The binder covers a surface of the bacterial toxin RelE made up of a helix face, the neighbouring strands and several loops. It is a 75-residue minibinder.

Target sequence: MISYERLSTFDKEFKKLFKKYRSLNEDLTVFKDALELFPCGQSNNSQIVNDSGNVKIIKSRLFCRYLRGSTLRIVYAYHQNENLICFLEIYFKGQKENEDRSRIKAYLSELTK

Starting binder: ESAAVRALLKELRSYASKKKLTAAERRGFLVVAQKLILLLPPAPGAEPNVDSDDPASTALIKQVWSYERRIEANQ

Modelled complex:
């Protein structure tokens, strides 16, 4: 069973999106259930953006049923030895081209202290 | 195509063939759809790129959305 954590910045982003897309609580729960079997994914819809041995940073499409497909992106850290996922970022691709690389770098830097 | 992807496609089509789904079955359908999205392989010779408009991924997502709309209309 995977343990789940969330950055406070992710929570702020998620709450903002939830105001517009009320299915997102269920959509995230569905995503977690899928991750239980395929935590890293290896497809055009799930990309490893950083690999630091024990910790992989993954960016994935998140299916949202109110968006006629998926334009949402979710970024998470998978701690393989701990079987833990920390959600780092969620964003709408139409408003943002890529993930916040500074957030990822800061997150990874804190792990090595 | 892996055995896991083939099994998930079969499962997805099984949900889509039913006239009506329970709440639990509808959630099961969405979980299968999300697993397929995570596992759908890239085009031959391509690197994974979540930000590209991959035709196979786009078609799968549209198909899932189409099934979801029909299922919701029948509930």
């Amino acid at each position: 069973m995977i343990s789940y954590e969330r950055l406070s910045t992710f929570d702020k982003e998620f709450k903002k999106l939830f105001k517009k897309y009320r299915s997102l609580n269920e959509d995230l729960t569905v995503f977690k259930d899928a991750l239980e079997l395929f935590p890293c994914g290896q497809s055009n819809n799930s990309q490893i953006v950083n690999d630091s041995g024990n910790v992989k940073i993954i960016k994935s499409r998140l299916f949202c049923r109110y968006l006629r497909g998926s334009t949402l992106r979710i970024v998470y850290a998978y701690h393989q030895n701990e079987n833990l996922i920390c959600f780092l970022e969620i964003y709408f691709k139409g408003q943002k081209e890529n993930e916040d690389r500074s957030r990822i770098k800061a997150y990874l830097s804190e792990l090595t202290k | 195509e892996s055995a896991a992807v083939r099994a998930l496609l079969k499962e997805l089509r099984s949900y889509a063939s039913k006239k009506k789904l329970t709440a639990a079955e509808r959630r099961g359908f969405l979980v299968v759809a999300q697993k397929l999205i995570l596992l759908l392989p890239p085009a031959p010779g391509a690197e994974p790129n979540v930000d590209s408009d991959d035709p196979a991924s786009t078609a799968l997502i549209k198909q899932v959305w189409s099934y979801e709309r029909r299922i919701e209309a029948n509930q």

All effects here are computed from predicted structures of the interface, and nothing is measured. Each trial makes swaps in the binder and is compared with the parent sequence, the best design so far.

## Trial 1

Problem: Does binding get worse or better with Val50→Ala + Asp54→Glu?

Solution: Worse, the prediction says. In the binder's loop, Val50 packs against target residues including Gln47 and Lys59, and Asp54 hydrogen-bonds to target Asn44. Shortening one and lengthening the other leaves no reliable pose. Either could be responsible.

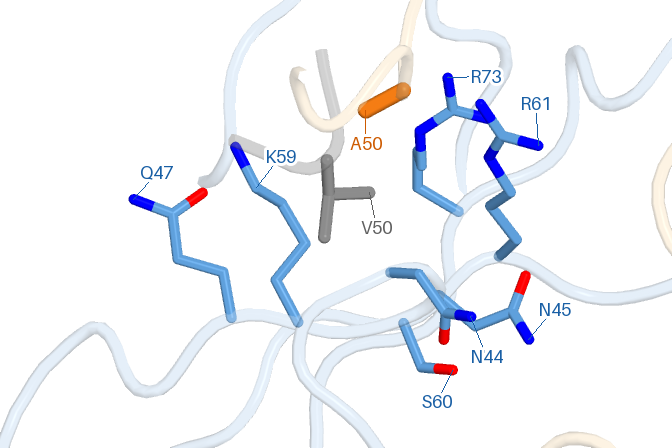
Val50→Ala near target Gln47, Lys59 and Arg73, with the old side chain gray, the new one orange and target residues blue. These views use one predicted model apiece and draw its polar contacts as dashes; the description keeps to bonds found in a majority of the models.

## Trial 2

Problem: Leu8→Ala + Asp53→Trp would impair recognition. True?

Solution: True, as modelled. Leu8 in helix 1 has no steady target contact and loop residue Asp53 only grazes target Arg61, so these contacts do not explain why the variant's placement becomes uncertain.

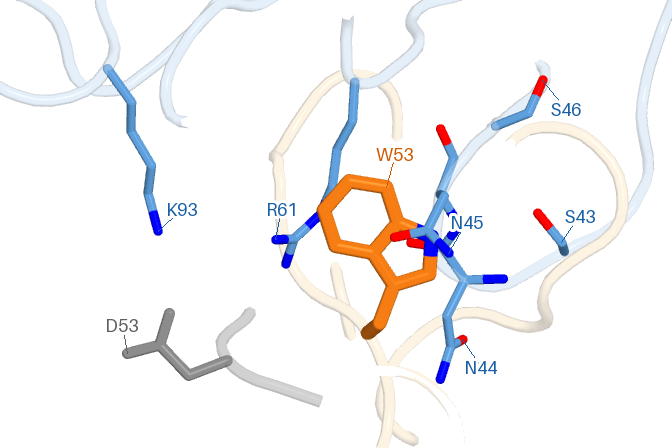
Asp53→Trp, overlaid on the parent's pose, near target Asn44 and Arg61.

## Trial 3

Problem: Could Val50→Pro weaken the interaction?

Solution: Yes, weakening is predicted. Valine's packing and backbone hydrogen bonds to target Gln47 and Arg73 give way to an uncertain pose. Proline lacks a backbone NH and restricts the loop, which this parent may not accommodate.

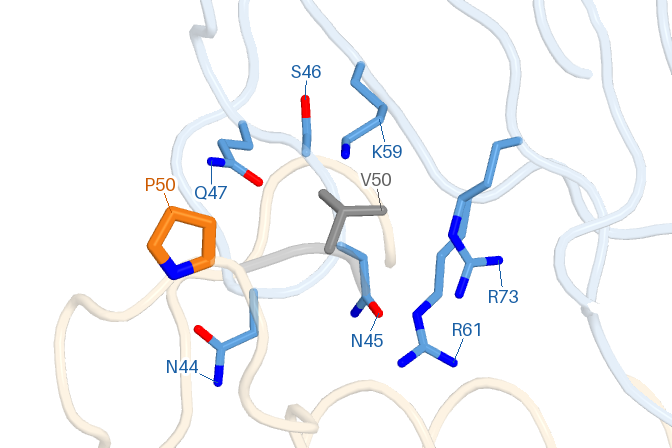
Val50→Pro, overlaid on the parent's pose, near target Gln47 and Arg73.

## Trial 4

Problem: How does Leu39→Ala affect the favourability of binding?

Solution: It is predicted to rise. Alanine, in helix 2, still touches target Phe38, while binder Leu38 gains packing on target Phe31 and Phe38. Less bulk may let the helix settle closer, although binder Leu40 loses a backbone bond to target Asn44. The swap is kept.

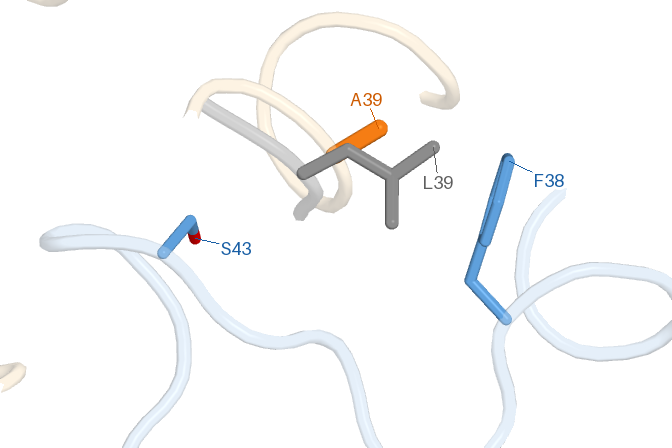
Leu39→Ala beside target Phe38 and Ser43.

## Trial 5

Problem: Would Arg27→Ile compromise the binder's hold?

Solution: Yes, severely in the model. Arg27 in helix 2 forms a salt bridge with target Asp33. Isoleucine cannot supply that charge, which probably explains why no convincing complex emerges.

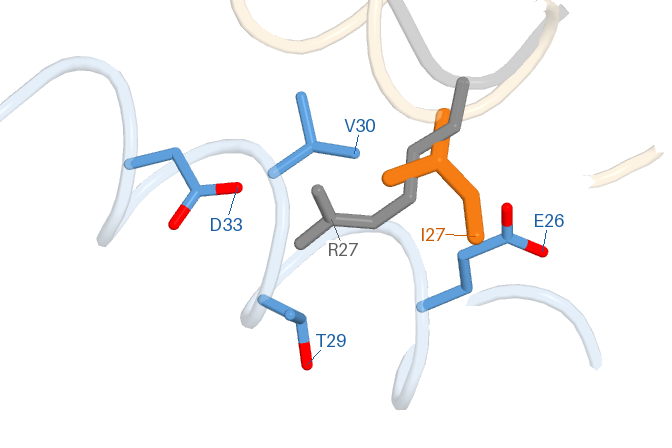
Arg27→Ile, overlaid on the parent's pose, near target Val30 and Asp33.

## Trial 6

Problem: Does binding get worse or better with Pro48→Asn?

Solution: Neither, by prediction. Both residues merely brush target Ser43, Asn44, Ser46 and Gln47, so this loop position seems tolerant. Proline stays.

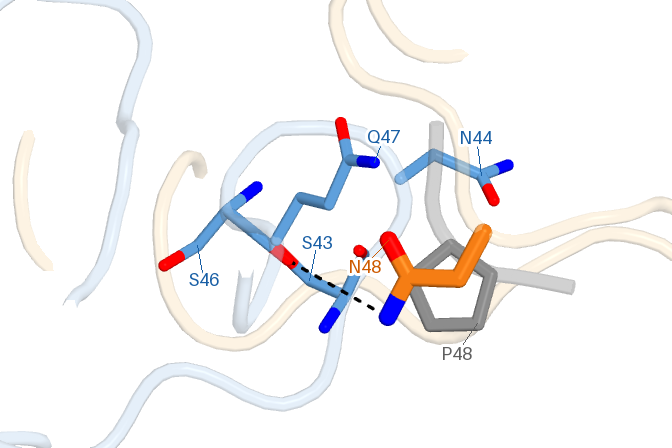
Pro48→Asn beside target Ser43, Asn44, Ser46 and Gln47.

## Trial 7

Problem: Leu38→Phe would impair recognition. True?

Solution: True, as computed. Leu38 in helix 2 nestles against target Phe31, Ala34 and Phe38. Phenylalanine yields no dependable pose, suggesting that its rigid ring is too large for this hydrophobic site.

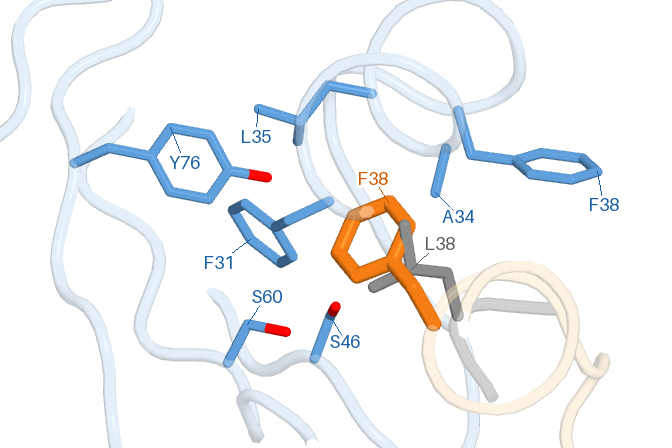
Leu38→Phe among target Phe31, Ala34 and Phe38.

## Trial 8

Problem: Could Gln34→Val weaken the interaction?

Solution: Yes, a large loss is predicted. Gln34 in helix 2 packs on target Val30, Phe31 and Ala34 and hydrogen-bonds to the backbone of target Phe63. Valine lacks the reach and the amide, plausibly why the pose becomes unreliable.

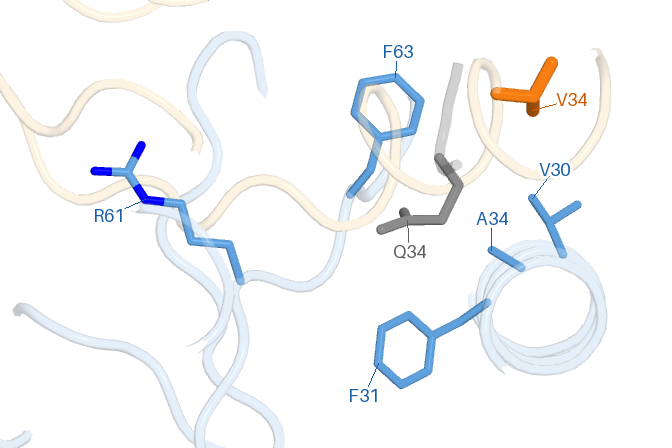
Gln34→Val, overlaid on the parent's pose, near target Val30, Phe31 and Phe63.

## Trial 9

Problem: How does Lys35→His affect the favourability of binding?

Solution: It falls sharply in the model. Lys35 in helix 2 lies across target Ala34, Leu37 and Phe38, apparently using its long hydrocarbon stem. Histidine's shorter ring may fit this patch poorly, and the binder finds no clear placement.

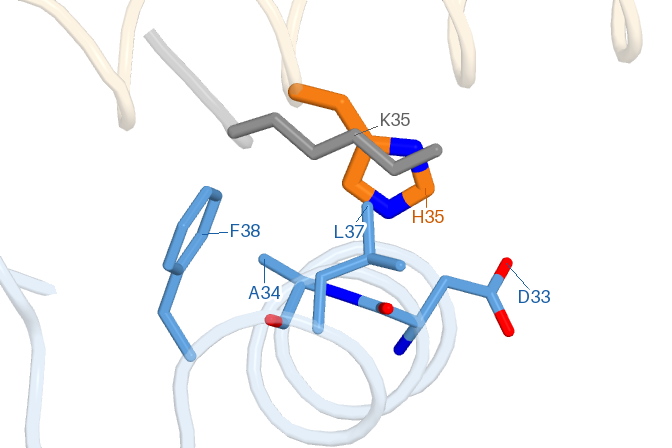
Lys35→His beside target Ala34, Leu37 and Phe38.

## Trial 10

Problem: Would Leu9→Arg compromise the binder's hold?

Solution: No, the hold is expected to tighten. Neither residue at this helix 1 position steadily touches the target, so contacts leave the gain unexplained. Arginine is carried forward.

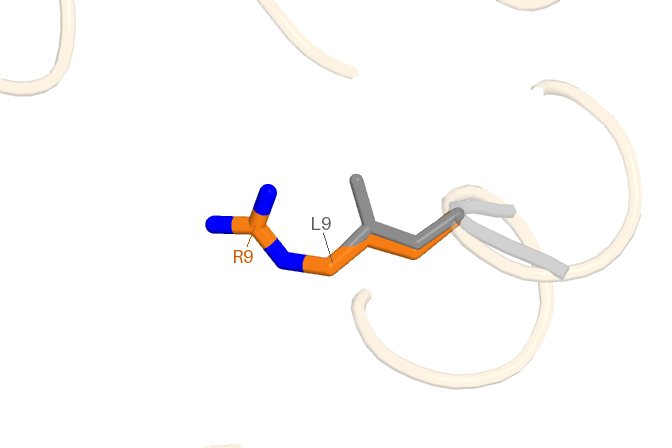
Leu9→Arg, with no target residue close enough to draw.

## Trial 11

Problem: Does binding get worse or better with Trp65→Asp + Glu68→Leu?

Solution: Better, the prediction says. In helix 3, Trp65 packs on target Arg68 and bonds to the backbone of target Arg65, whereas aspartate barely reaches either. Position 68 moves from target Arg65 to target Phe63, a natural partner for leucine. Binder Arg26 also gains a salt bridge to target Glu26, and binder Gln34 a bond to the backbone of target Arg61. Both swaps are kept and share the credit.

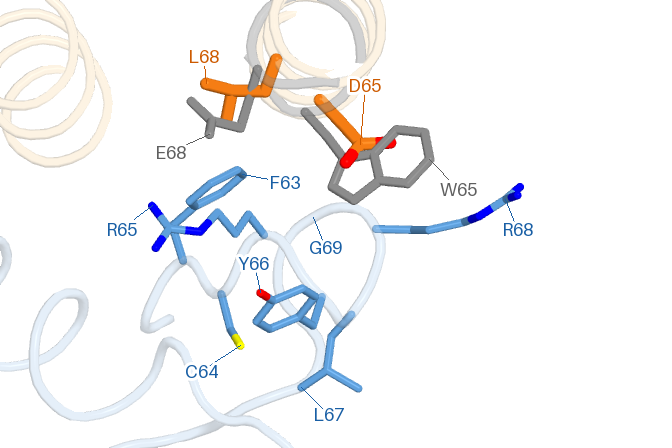
Trp65→Asp + Glu68→Leu near target Phe63, Arg65 and Arg68.

## Trial 12

Problem: In the current parent, Val50→Pro would impair recognition. True?

Solution: Not true; modelled recognition improves. Proline retains packing on target Asn45, Ser46, Gln47 and Lys59 and backbone bonds to target Arg61 and Arg73. The bond to target Gln47 goes, but binder Pro48 now packs there. The reversal from trial 3 suggests that the intervening swaps favour a loop placement that suits proline. It is kept.

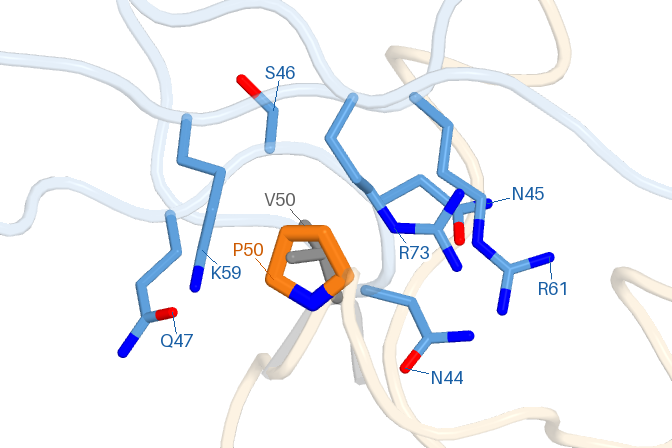
Val50→Pro near target Asn45, Gln47, Lys59 and Arg73.

## Trial 13

Problem: Could Glu47→Lys + Val64→Ile weaken the interaction?

Solution: Yes, weakening is predicted. Loop residue Glu47 has no steady contact, and lysine just grazes target Asn44. In helix 3, isoleucine packs on target Phe63 as valine does. Binder Arg27 gains a hydrogen bond to target Thr29, while binder Gln34 loses contact with target Val30. These shifts do not clearly explain the decline.

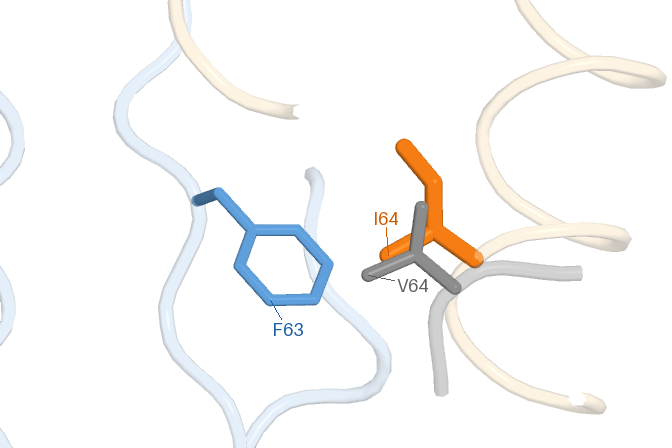
Val64→Ile beside target Phe63.

## Trial 14

Problem: How does Ala43→Pro + Asn49→Asp affect the favourability of binding?

Solution: It is about unchanged, as computed. In the loop, proline adds only a glancing contact with target Asn44. Aspartate keeps asparagine's backbone-to-backbone bond to that residue and adds another hydrogen bond, without evident benefit. The parent sequence stays.

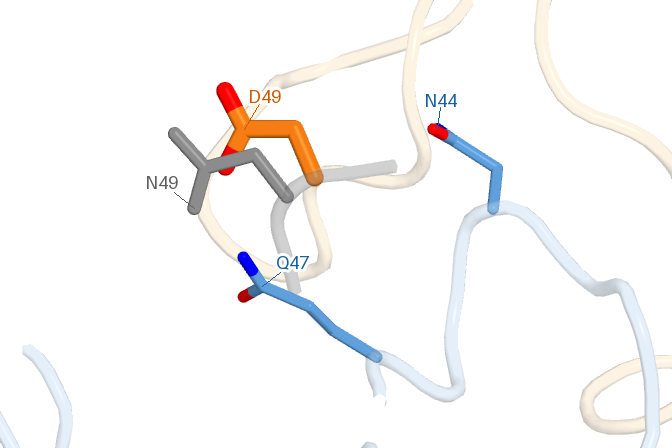
Asn49→Asp beside target Asn44 and Gln47.

## Trial 15

Problem: Would Gln34→Phe compromise the binder's hold?

Solution: Yes, greatly, according to the model. The ring packs on target Asp27, Val30, Phe31 and Phe63 but loses glutamine's hydrogen bonds to the backbone of target Arg61 and Phe63. Together with trial 8, this suggests that hydrophobic packing cannot replace the amide.

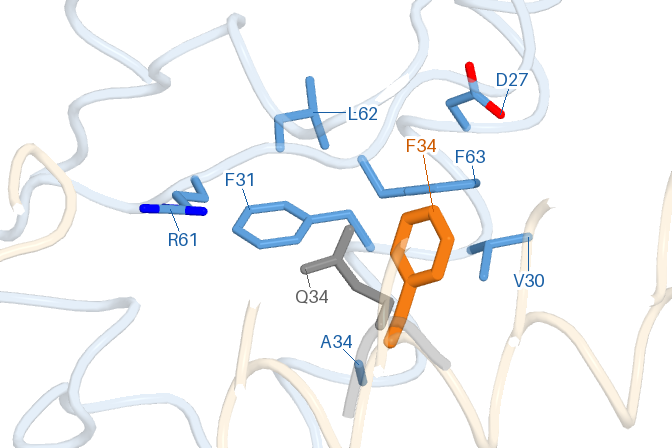
Gln34→Phe among target Val30, Phe31, Arg61 and Phe63.

## Trial 16

Problem: Does binding get worse or better with Asp51→Asn?

Solution: Worse, by prediction. Loop residue Asp51 forms salt bridges with target Lys59 and Arg73. Neutral asparagine hydrogen-bonds to target Arg73, Glu97 and Asn98 instead. Since the two side chains are similar in size, the lost charge is the likely cause.

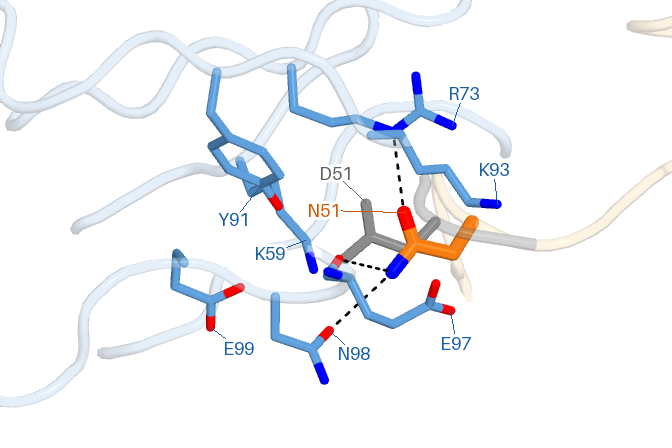
Asp51→Asn near target Lys59, Arg73 and Asn98.

## Trial 17

Problem: Arg26→Val + Val64→Ile would impair recognition. True?

Solution: Not true; improvement is predicted. Valine in helix 2 gives up a salt bridge with target Glu26 but ends a like-charge approach to target Arg65, which it barely touches. Isoleucine still packs on target Phe63, and the shifts at binder Arg27 and Gln34 repeat those of trial 13. The opposite outcome hints that relieving repulsion helps, though neither swap is tested alone. Both are kept.

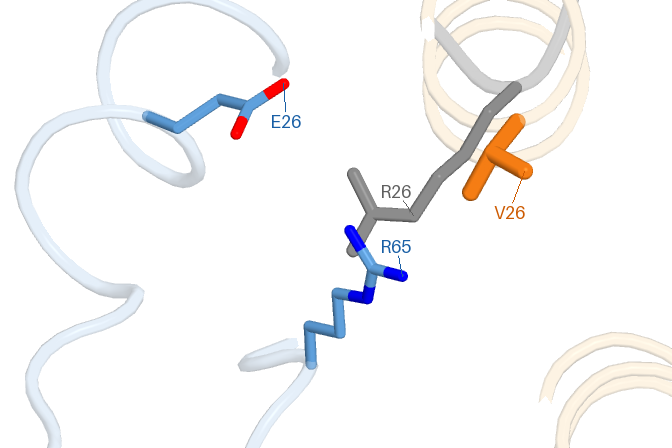
Arg26→Val near target Glu26 and Arg65.

## What the target wants

The best design carries Leu9→Arg + Arg26→Val + Leu39→Ala + Val50→Pro + Val64→Ile + Trp65→Asp + Glu68→Leu. It is predicted to bind far better than the start, with a confidently modelled interface.

Final binder: ESAAVRALRKELRSYASKKKLTAAEVRGFLVVAQKLILALPPAPGAEPNPDSDDPASTALIKQIDSYLRRIEANQ

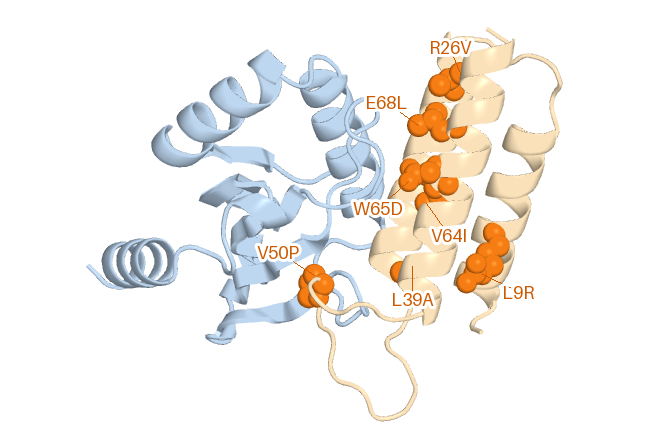
The final complex, with the target pale blue, the binder pale orange and the changed side chains as orange spheres.

The predictions favour an interface centred on the binder's helix 2: positive Arg27 facing target Asp33, the Gln34 amide reaching the target backbone, Lys35 and Leu38 covering the hydrophobic patch around target Ala34 and Phe38, and a small residue at 39. In the loop, they favour negative Asp51 against target Lys59 and Arg73, with proline at 50 only in the later background. In helix 3, aliphatic residues at 64 and 68 appear to suit target Phe63, although those swaps are tested only in pairs.

The predictions argue against removing the charge at binder positions 27 or 51, putting hydrophobic residues at 34, or placing rings at 35 or 38. More tentatively, they favour keeping positive charge at binder position 26 away from target Arg65.